Designing a minibinder against putative F-box/LRR-repeat protein 23

The surface that the binder covered lay near the N-terminus of the target, putative F-box/LRR-repeat protein 23 from malvids. It comprised a largely nonpolar helix face, an exposed strand rich in glutamate, and the adjoining loops. The structures and binding effects described here were model predictions, and experiments might show otherwise.

The target sequence, possibly a single domain of the protein, was: MIISDEGLSEAASKLPFLEELEISICPISKHAVETIGRSCPLLRSFKFNLQRCKGYVCDDEAVAIAQTMPELRHLQLLGNGLTNEGLQAILDGCHHLEYLDLRQCFSVRLVGNLERRCVERMKNLRHPCDPPHDYEFSAEDLDFWFYPSD

The starting binder, of 64 residues, was: NEEEEEEEEDIVLVIIRLKARKKKGERVTLVFKEPLRRKSPSYKSELASFILRAFRTAEEEQNQ

Predicted complex (target, then binder):
């Protein structure tokens, strides 16, 4: 169930000044993620939210983000299937990351050195088991940005 | 309101939010929200069309 990479790749290549992108409830391939990262070098905020995927395990999108979006400051991966290895890759590749939301990332065990690394680097960190919202509001629509659960 | 609740459970709100710098230097924020019926046989094509339309609109705004 993958959206056509050709169409998305073409569209992303025409947006070199894209700074923030949120895609919610829309599975896109790792190739689409790679194309977005390579086409949009100014990208600083990426929100890629899926519905809960119990038992799904996949680091492909996390690795694509780590390899192609080094300037990210904000990353939200609600319901992503990444593991601790994918999270390590993101932390290694995204040196400027300061907001990280891992709610419903049930294959991440945020403990030990990995937890310490996240807590020390992030100004805002949402843990895998933190309470989720089932939908996302735009900041322009509501004052939701002033209601953190940290 | 059971009918409304059942429809709401089948409908997902797909959100694409973009922020880009325009040619003239200022920034534009575009928000696209589309309620789609995820169990519809046309869901995949509607989703693809929605995404491409959002990106195309963003391109048009960026080029102003």
């Amino acid at each position: 169930m993958i959206i056509s990479d050709e169409g998305l790749s073409e569209a992303a290549s025409k947006l070199p000044f894209l700074e923030e992108l949120e895609i919610s409830i829309c599975p896109i391939s790792k190739h689409a993620v790679e194309t977005i990262g390579r086409s949009c070098p100014l990208l600083r905020s990426f929100k890629f939210n899926l519905q809960r995927c119990k038992g799904y395990v996949c680091d492909d999108e996390a690795v694509a983000i780590a390899q192609t979006m080094p300037e990210l400051r904000h990353l939200q991966l609600l319901g992503n299937g990444l593991t601790n290895e994918g999270l390590q890759a993101i932390l290694d590749g995204c040196h400027h990351l300061e907001y990280l939301d891992l709610r419903q990332c049930f294959s991440v065990r945020l403990v030990g050195n990995l937890e310490r690394r996240c807590v020390e680097r992030m100004k805002n960190l949402r843990h895998p088991c933190d309470p989720p919202h089932d939908y996302e509001f735009s900041a322009e629509d509501l004052d939701f940005w002033f209601y953190p659960s940290d | 309101n059971e009918e409304e609740e059942e429809e709401e459970e089948d409908i997902v709100l797909v959100i694409i939010r973009l922020k880009a710098r325009k040619k003239k230097g200022e920034r534009v924020t575009l928000v696209f929200k589309e309620p789609l019926r995820r169990k519809s046989p046309s869901y995949k094509s509607e989703l693809a069309s929605f995404i491409l339309r959002a990106f195309r609109t963003a391109e048009e705004e960026q080029n102003q």

The binder's first strand paired with the target's strand through backbone hydrogen bonds, while its second helix lay across the nonpolar face. Each mutant was built from the current lead, initially this starting design, and compared with it.

P35K altered a binder loop proline that had no steady contact with the target. The resulting binder was predicted to be looser than the lead. No reliable bound arrangement emerged for it. Proline restricts the backbone, so it may have been holding the loop in a useful shape.

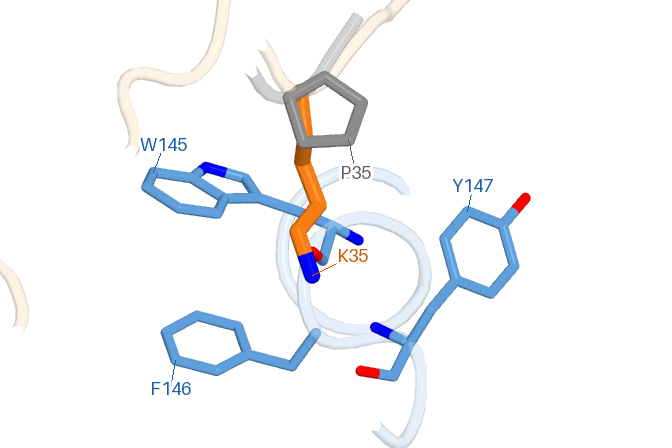
P35K near target W145, F146 and Y147, with the old side chain in gray, the new one in orange and target residues in blue. These views use one predicted model apiece and draw its polar contacts as dashes; the text counts only contacts that most of the models share.

I15L and E59L came together. Binder I15, in the first strand, made a backbone hydrogen bond with target S24, and E59, in the second helix, rested against target K14. For this mutant, the modelled interface bound about as well as before. L15 of the binder kept the hydrogen bond and added contact with target E22, while L59 reached target K14 and L15. The extra packing brought no clear benefit, and the pair was not kept.

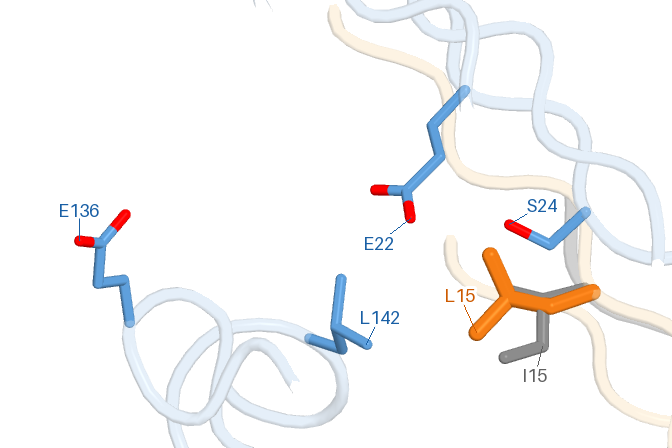
I15L with target E22, S24, E136 and L142.

K33M changed a lysine in the binder's second strand that only grazed target D141. Following this substitution, the binder was expected to hold the target less tightly. Methionine found no steady partner, and the binder shifted. Losing a weak attraction to the aspartate may have contributed.

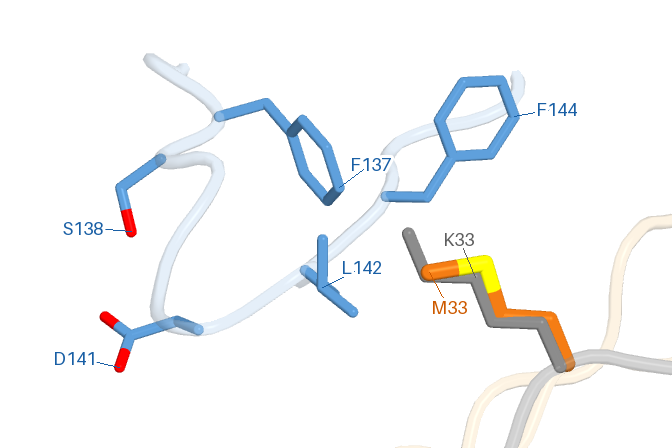
K33M with target F137, D141, L142 and F144.

A20M and E46R were tested as a pair. Binder A20, in the first strand, lay against target L18, whereas E46, in the second helix, had no steady target contact. With both in place, predicted binding was far stronger, and this mutant became the current lead. The binder settled differently, with M20 still on target L18 and R46 still without a partner. Methionine may have covered the leucine more fully, and arginine may have suited an acidic target, but their contributions could not be separated.

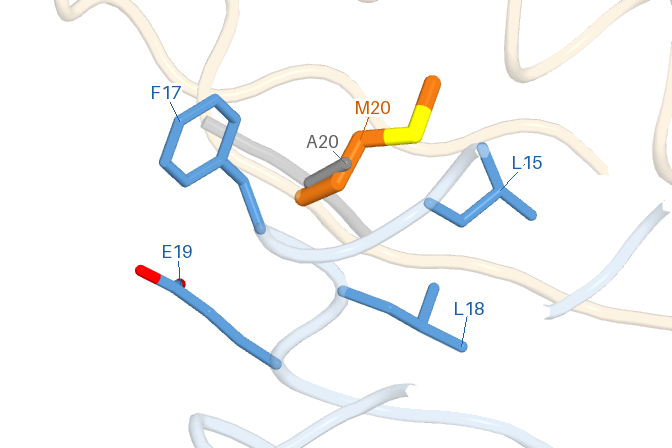
A20M with target L15, F17, L18 and E19.

A58G removed a methyl group in the binder's second helix that sat against target L15. Predicted binding went down. Glycine hardly reached that leucine, the binder moved, and binder L18 lost contact with target L21. Glycine also destabilizes helices, so both packing and helix stability may have suffered.

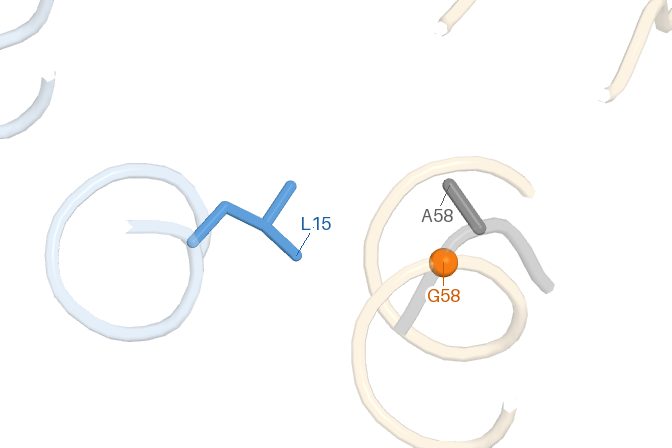
A58G with target L15.

A48S and L52N put polar groups on the same helix, where binder A48 touched target S4 and L52 touched target G7. Against the target, this form was predicted to perform on a par with the lead, which stayed unchanged. In a shifted arrangement, S48 only brushed target I3 and S4, and N52 only brushed G7. The original contacts were probably peripheral.

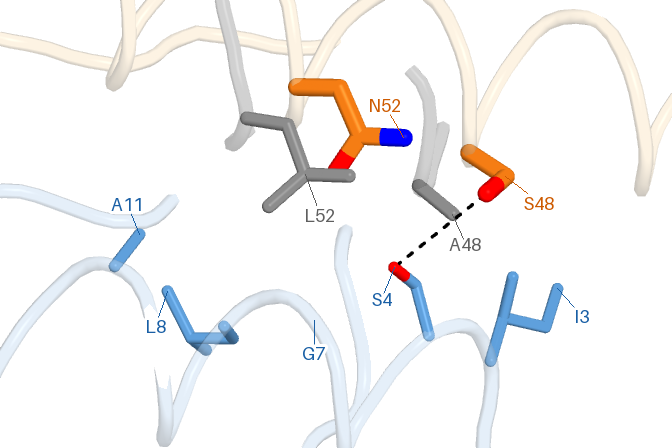
L52N and A48S with target I3, S4, G7, L8 and A11.

L30E replaced a leucine in the binder's second strand that had no steady target contact. The result was a looser binder in the prediction. Glutamate made no steady contact either, although the binder moved. The contacts did not explain the loss; perhaps the charge disturbed the binder's own fold.

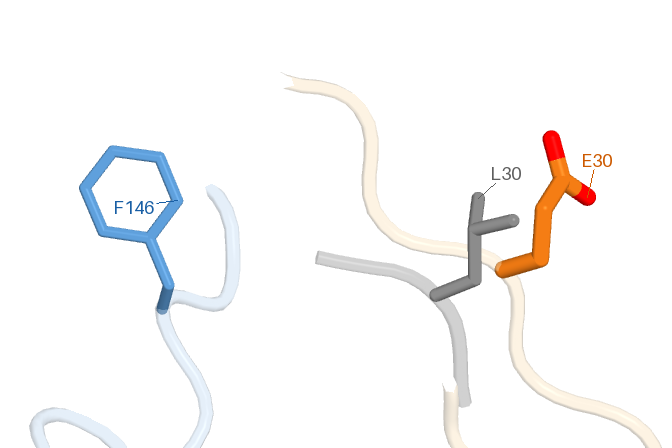
L30E with target F146.

R17N was combined with L52M. Binder R17, in the first strand, formed a salt bridge with target E20 and a backbone hydrogen bond with target E22, but also lay near the like charge of target K47. Binder L52 touched target G7. This mutant's interface was computed to bind much as the lead's did, and it was not adopted. N17 lost the salt bridge but kept the backbone bond and packed against E22, while M52 stayed on G7. As the binder shifted, its E59 gained a salt bridge with target K14 and its R38 lost a hydrogen bond to target Q51. Such gains and losses may have cancelled.

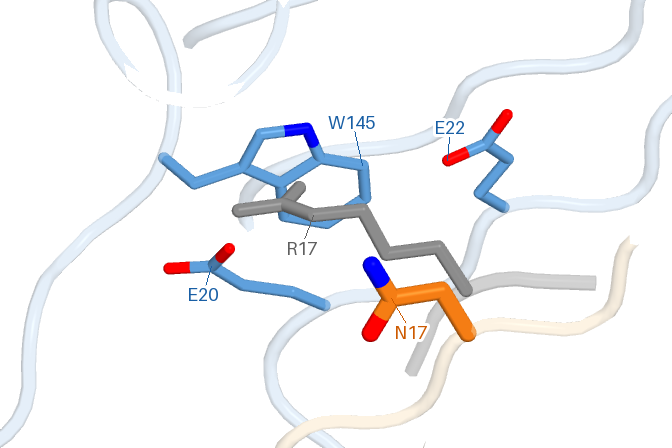
R17N with target E20, E22 and W145.

V31A and L52F changed a valine in the binder's second strand, which had no steady target contact, and the leucine over target G7. After these substitutions, the binder was expected to hold about as tightly as the lead, which was retained. A31 skimmed target L142 and F144, F52 had no steady partner, and binder F55 lost target A12. The contact at position 52 again appeared dispensable.

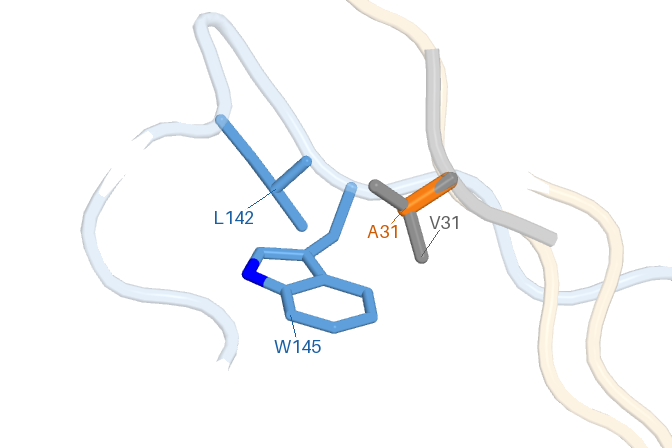
V31A with target L142 and W145.

K44Q and F55Y both fell in the binder's second helix. K44 touched target M1, and F55 nestled among target L8, A11, A12, L15 and L21. With these in place, predicted binding was far weaker. The binder shifted, Q44 made only glancing contact with target M1 and I3, and Y55 lost L21 while keeping the other partners. A hydroxyl is costly to bury among nonpolar groups, which made tyrosine the likelier cause, though it was not tested alone.

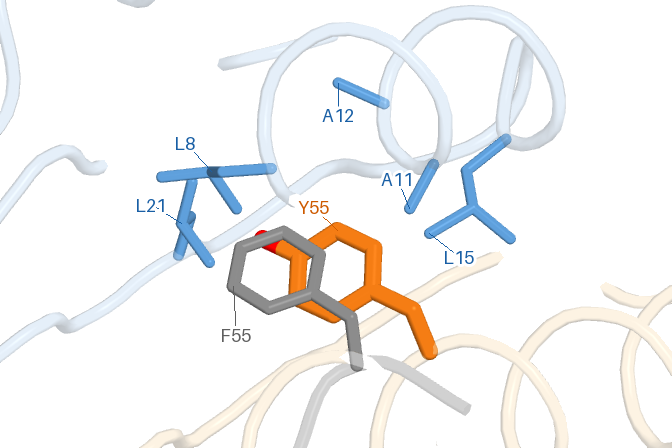
F55Y with target L8, A11, A12, L15 and L21.

L18M was then paired with F55Y. Binder L18, in the first strand, packed against target L18 and L21, the latter shared with binder F55. Computed binding fell steeply, and the mutant could not be placed reliably on the target. Two large losses sharing F55Y strengthened the suspicion against tyrosine, but left the effect of methionine unknown.

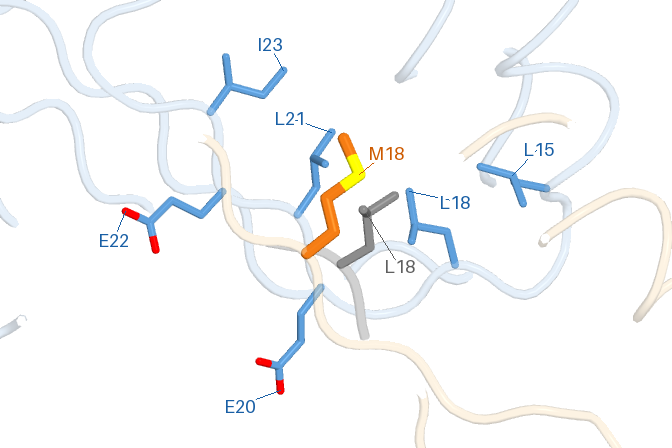
L18M overlaid on the earlier design's pose, with target L15, L18, L21 and I23.

F55R changed only that binder phenylalanine, with its nonpolar surroundings from target L8 to L21. This form was predicted to perform far worse than the lead. It had no dependable bound arrangement. Arginine would bring a charge into a greasy site, so, like the tyrosine mutants, it suggested that the site disfavored polar groups.

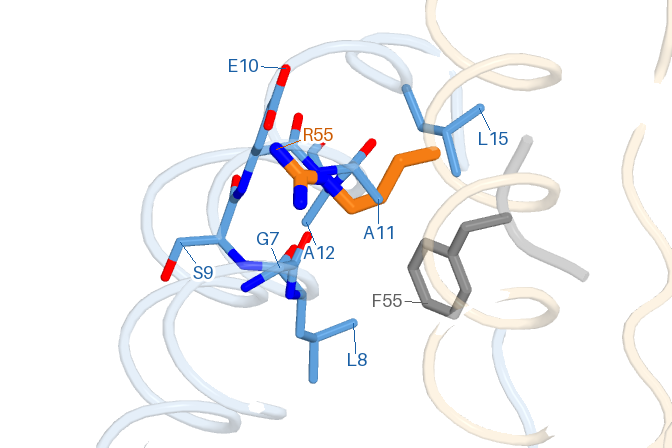
F55R overlaid on the earlier design's pose, with target L8, A11, A12 and L15.

V14K replaced the binder loop valine just before the first strand, which touched target C26. The resulting binder was modelled as far looser than the lead. No trustworthy complex was obtained. A long, charged side chain was probably ill suited to the nonpolar patch around target I25 and C26.

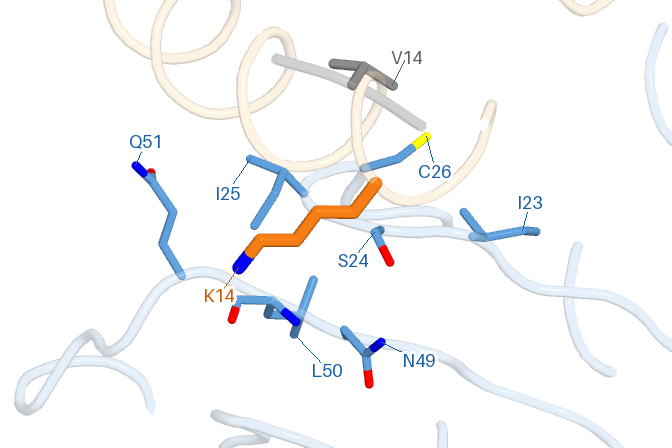
V14K overlaid on the earlier design's pose, with target I23, S24, I25 and C26.

R17Y and L52Q revisited the binder arginine that paired with target E20 and the leucine on target G7. For this mutant, the interface was predicted to bind worse. Y17 hydrogen-bonded to target E20, packed against E20 and E22, and kept its backbone bond, while Q52 had no steady contact. The binder shifted, and its K19 also lost a salt bridge to E20. Losing both bridges may have mattered, although neither substitution was isolated.

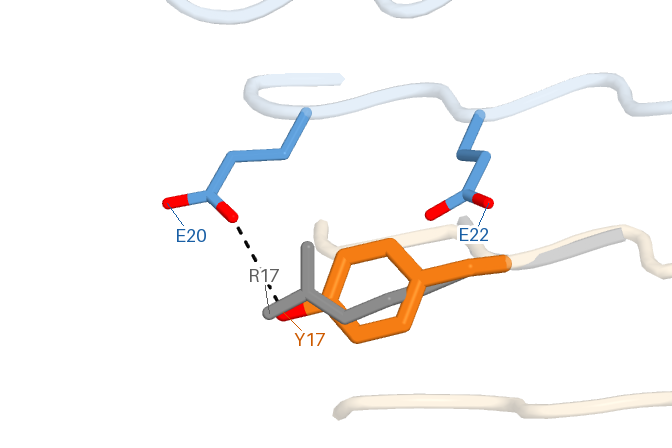
R17Y with target E20 and E22, the old binder overlaid on the new pose.

E59V altered the glutamate in the binder's second helix that leaned on target K14. Following this substitution, the binder was expected to grip more tightly, and it became the current lead. V59 touched target A11, K14 and L15. In the shifted complex, binder F50 gained target C26, while F55 gave up target A11. Valine probably extended the nonpolar interface. Leucine here had brought no gain, but it had come with another substitution in an earlier lead, so side-chain shape was only a possible explanation.

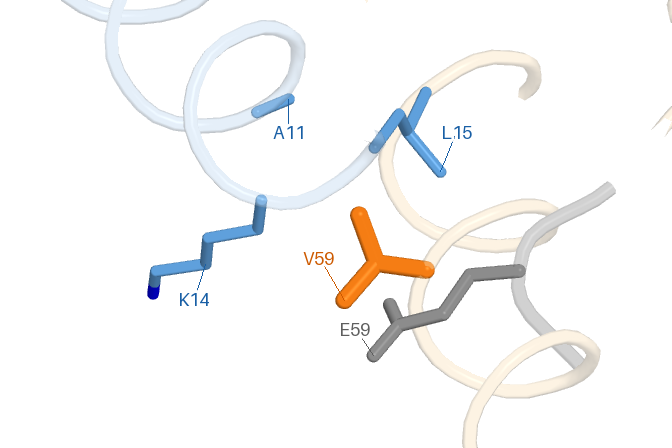
E59V with target A11, K14 and L15.

K19I changed a lysine in the binder's first strand that made backbone hydrogen bonds with target E19 and E20, along with packing and a salt bridge to E20. With isoleucine in place, modelled binding was weaker. The backbone bonds and packing on E20 survived, but the salt bridge did not. Contacts elsewhere were reshuffled, including the loss of binder F50 from target C26. The positive charge seemed useful beside this acidic strand.

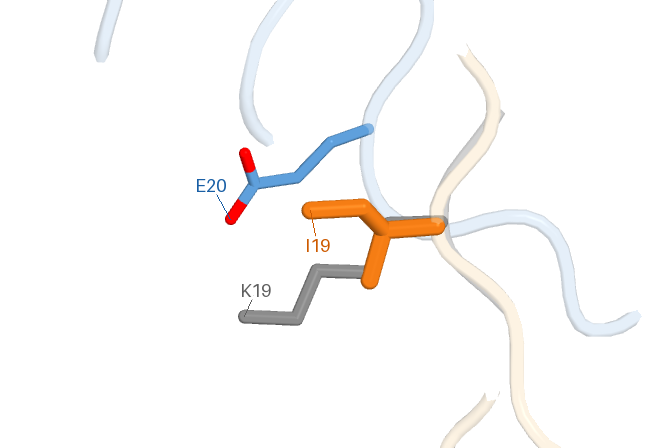
K19I with target E20, the old binder overlaid on the new pose.

V14P returned to the binder loop valine, which now touched target I25 and C26. Predicted binding went up, and this mutant became the current lead. P14 stayed against I25, while binder I16 picked up C26. Unlike lysine, proline kept the position compact and nonpolar, and it may also have steadied the backbone entering the paired strand.

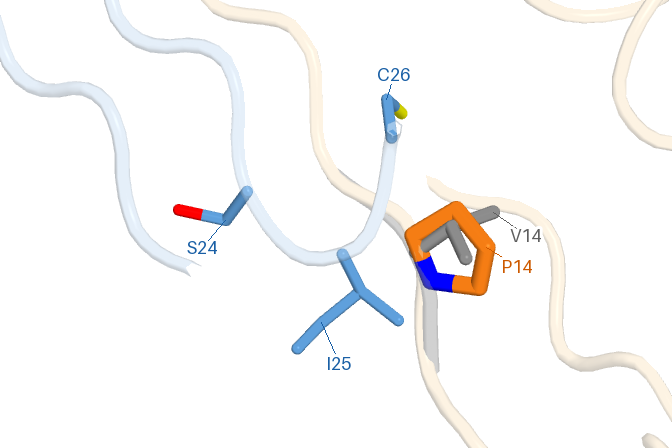
V14P with target S24, I25 and C26.

S49A changed a serine in the binder's second helix that had no steady target contact. This form was computed to perform about as well as the lead and was not kept. Alanine likewise found no partner. Binder R17 lost its salt bridge with target E20, suggesting, as the R17N mutant had, that this bridge was not essential.

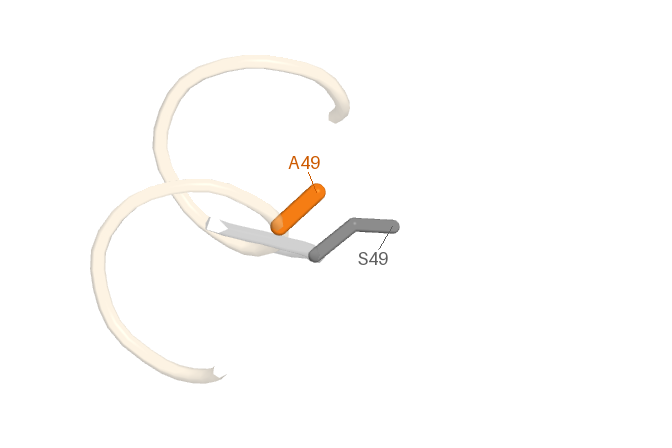
S49A, with no target residue close enough to be drawn.

K44L replaced a lysine in the same helix that now scarcely reached target I3. The resulting binder was predicted to be about as tight as the lead, which stood. L44 packed against target M1, but contact at the very end of the target chain apparently added little.

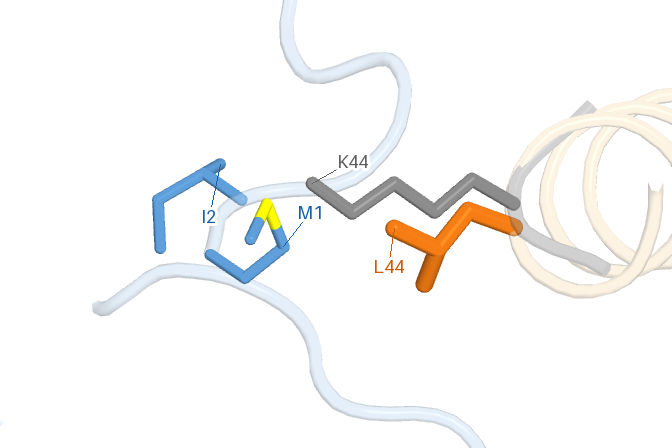
K44L with target M1 and I2.

The best design overall carried V14P, A20M, E46R and E59V. It was predicted to bind far better than the starting design, with a confidently modelled interface.

Its sequence was: NEEEEEEEEDIVLPIIRLKMRKKKGERVTLVFKEPLRRKSPSYKSRLASFILRAFRTAVEEQNQ

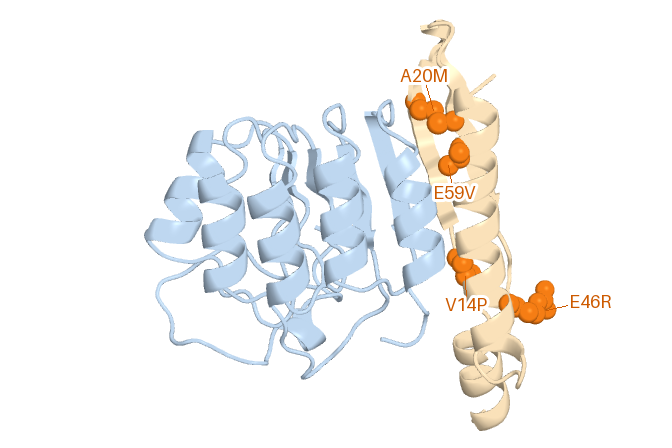
The whole final complex, with the target in pale blue, the binder in pale orange and side chains that differ from the start as orange spheres.

Taken together, the predictions favored a nonpolar helix face beside a paired strand. At the center was binder F55, against target L8, A12, L15, L21 and I23, with L18 and I51 packing nearby, A58 on target L15, and valine at 59 extending the patch. Along the strand, binder positions 15, 17, 19 and 21 supplied backbone hydrogen bonds, and lysine at 19 suited target E20. A compact nonpolar residue, best of those tried proline, was preferred at 14. Methionine at 20 and arginine at 46 were favored as a pair, while binder positions 44, 48, 49 and 52 appeared tolerant.

The predictions argued against polar or charged groups at binder position 55, lysine at 14, glycine at 58 and loss of the charge at 19. They also disfavored L30E, K33M and P35K, even though those binder residues had little or no direct contact with the target.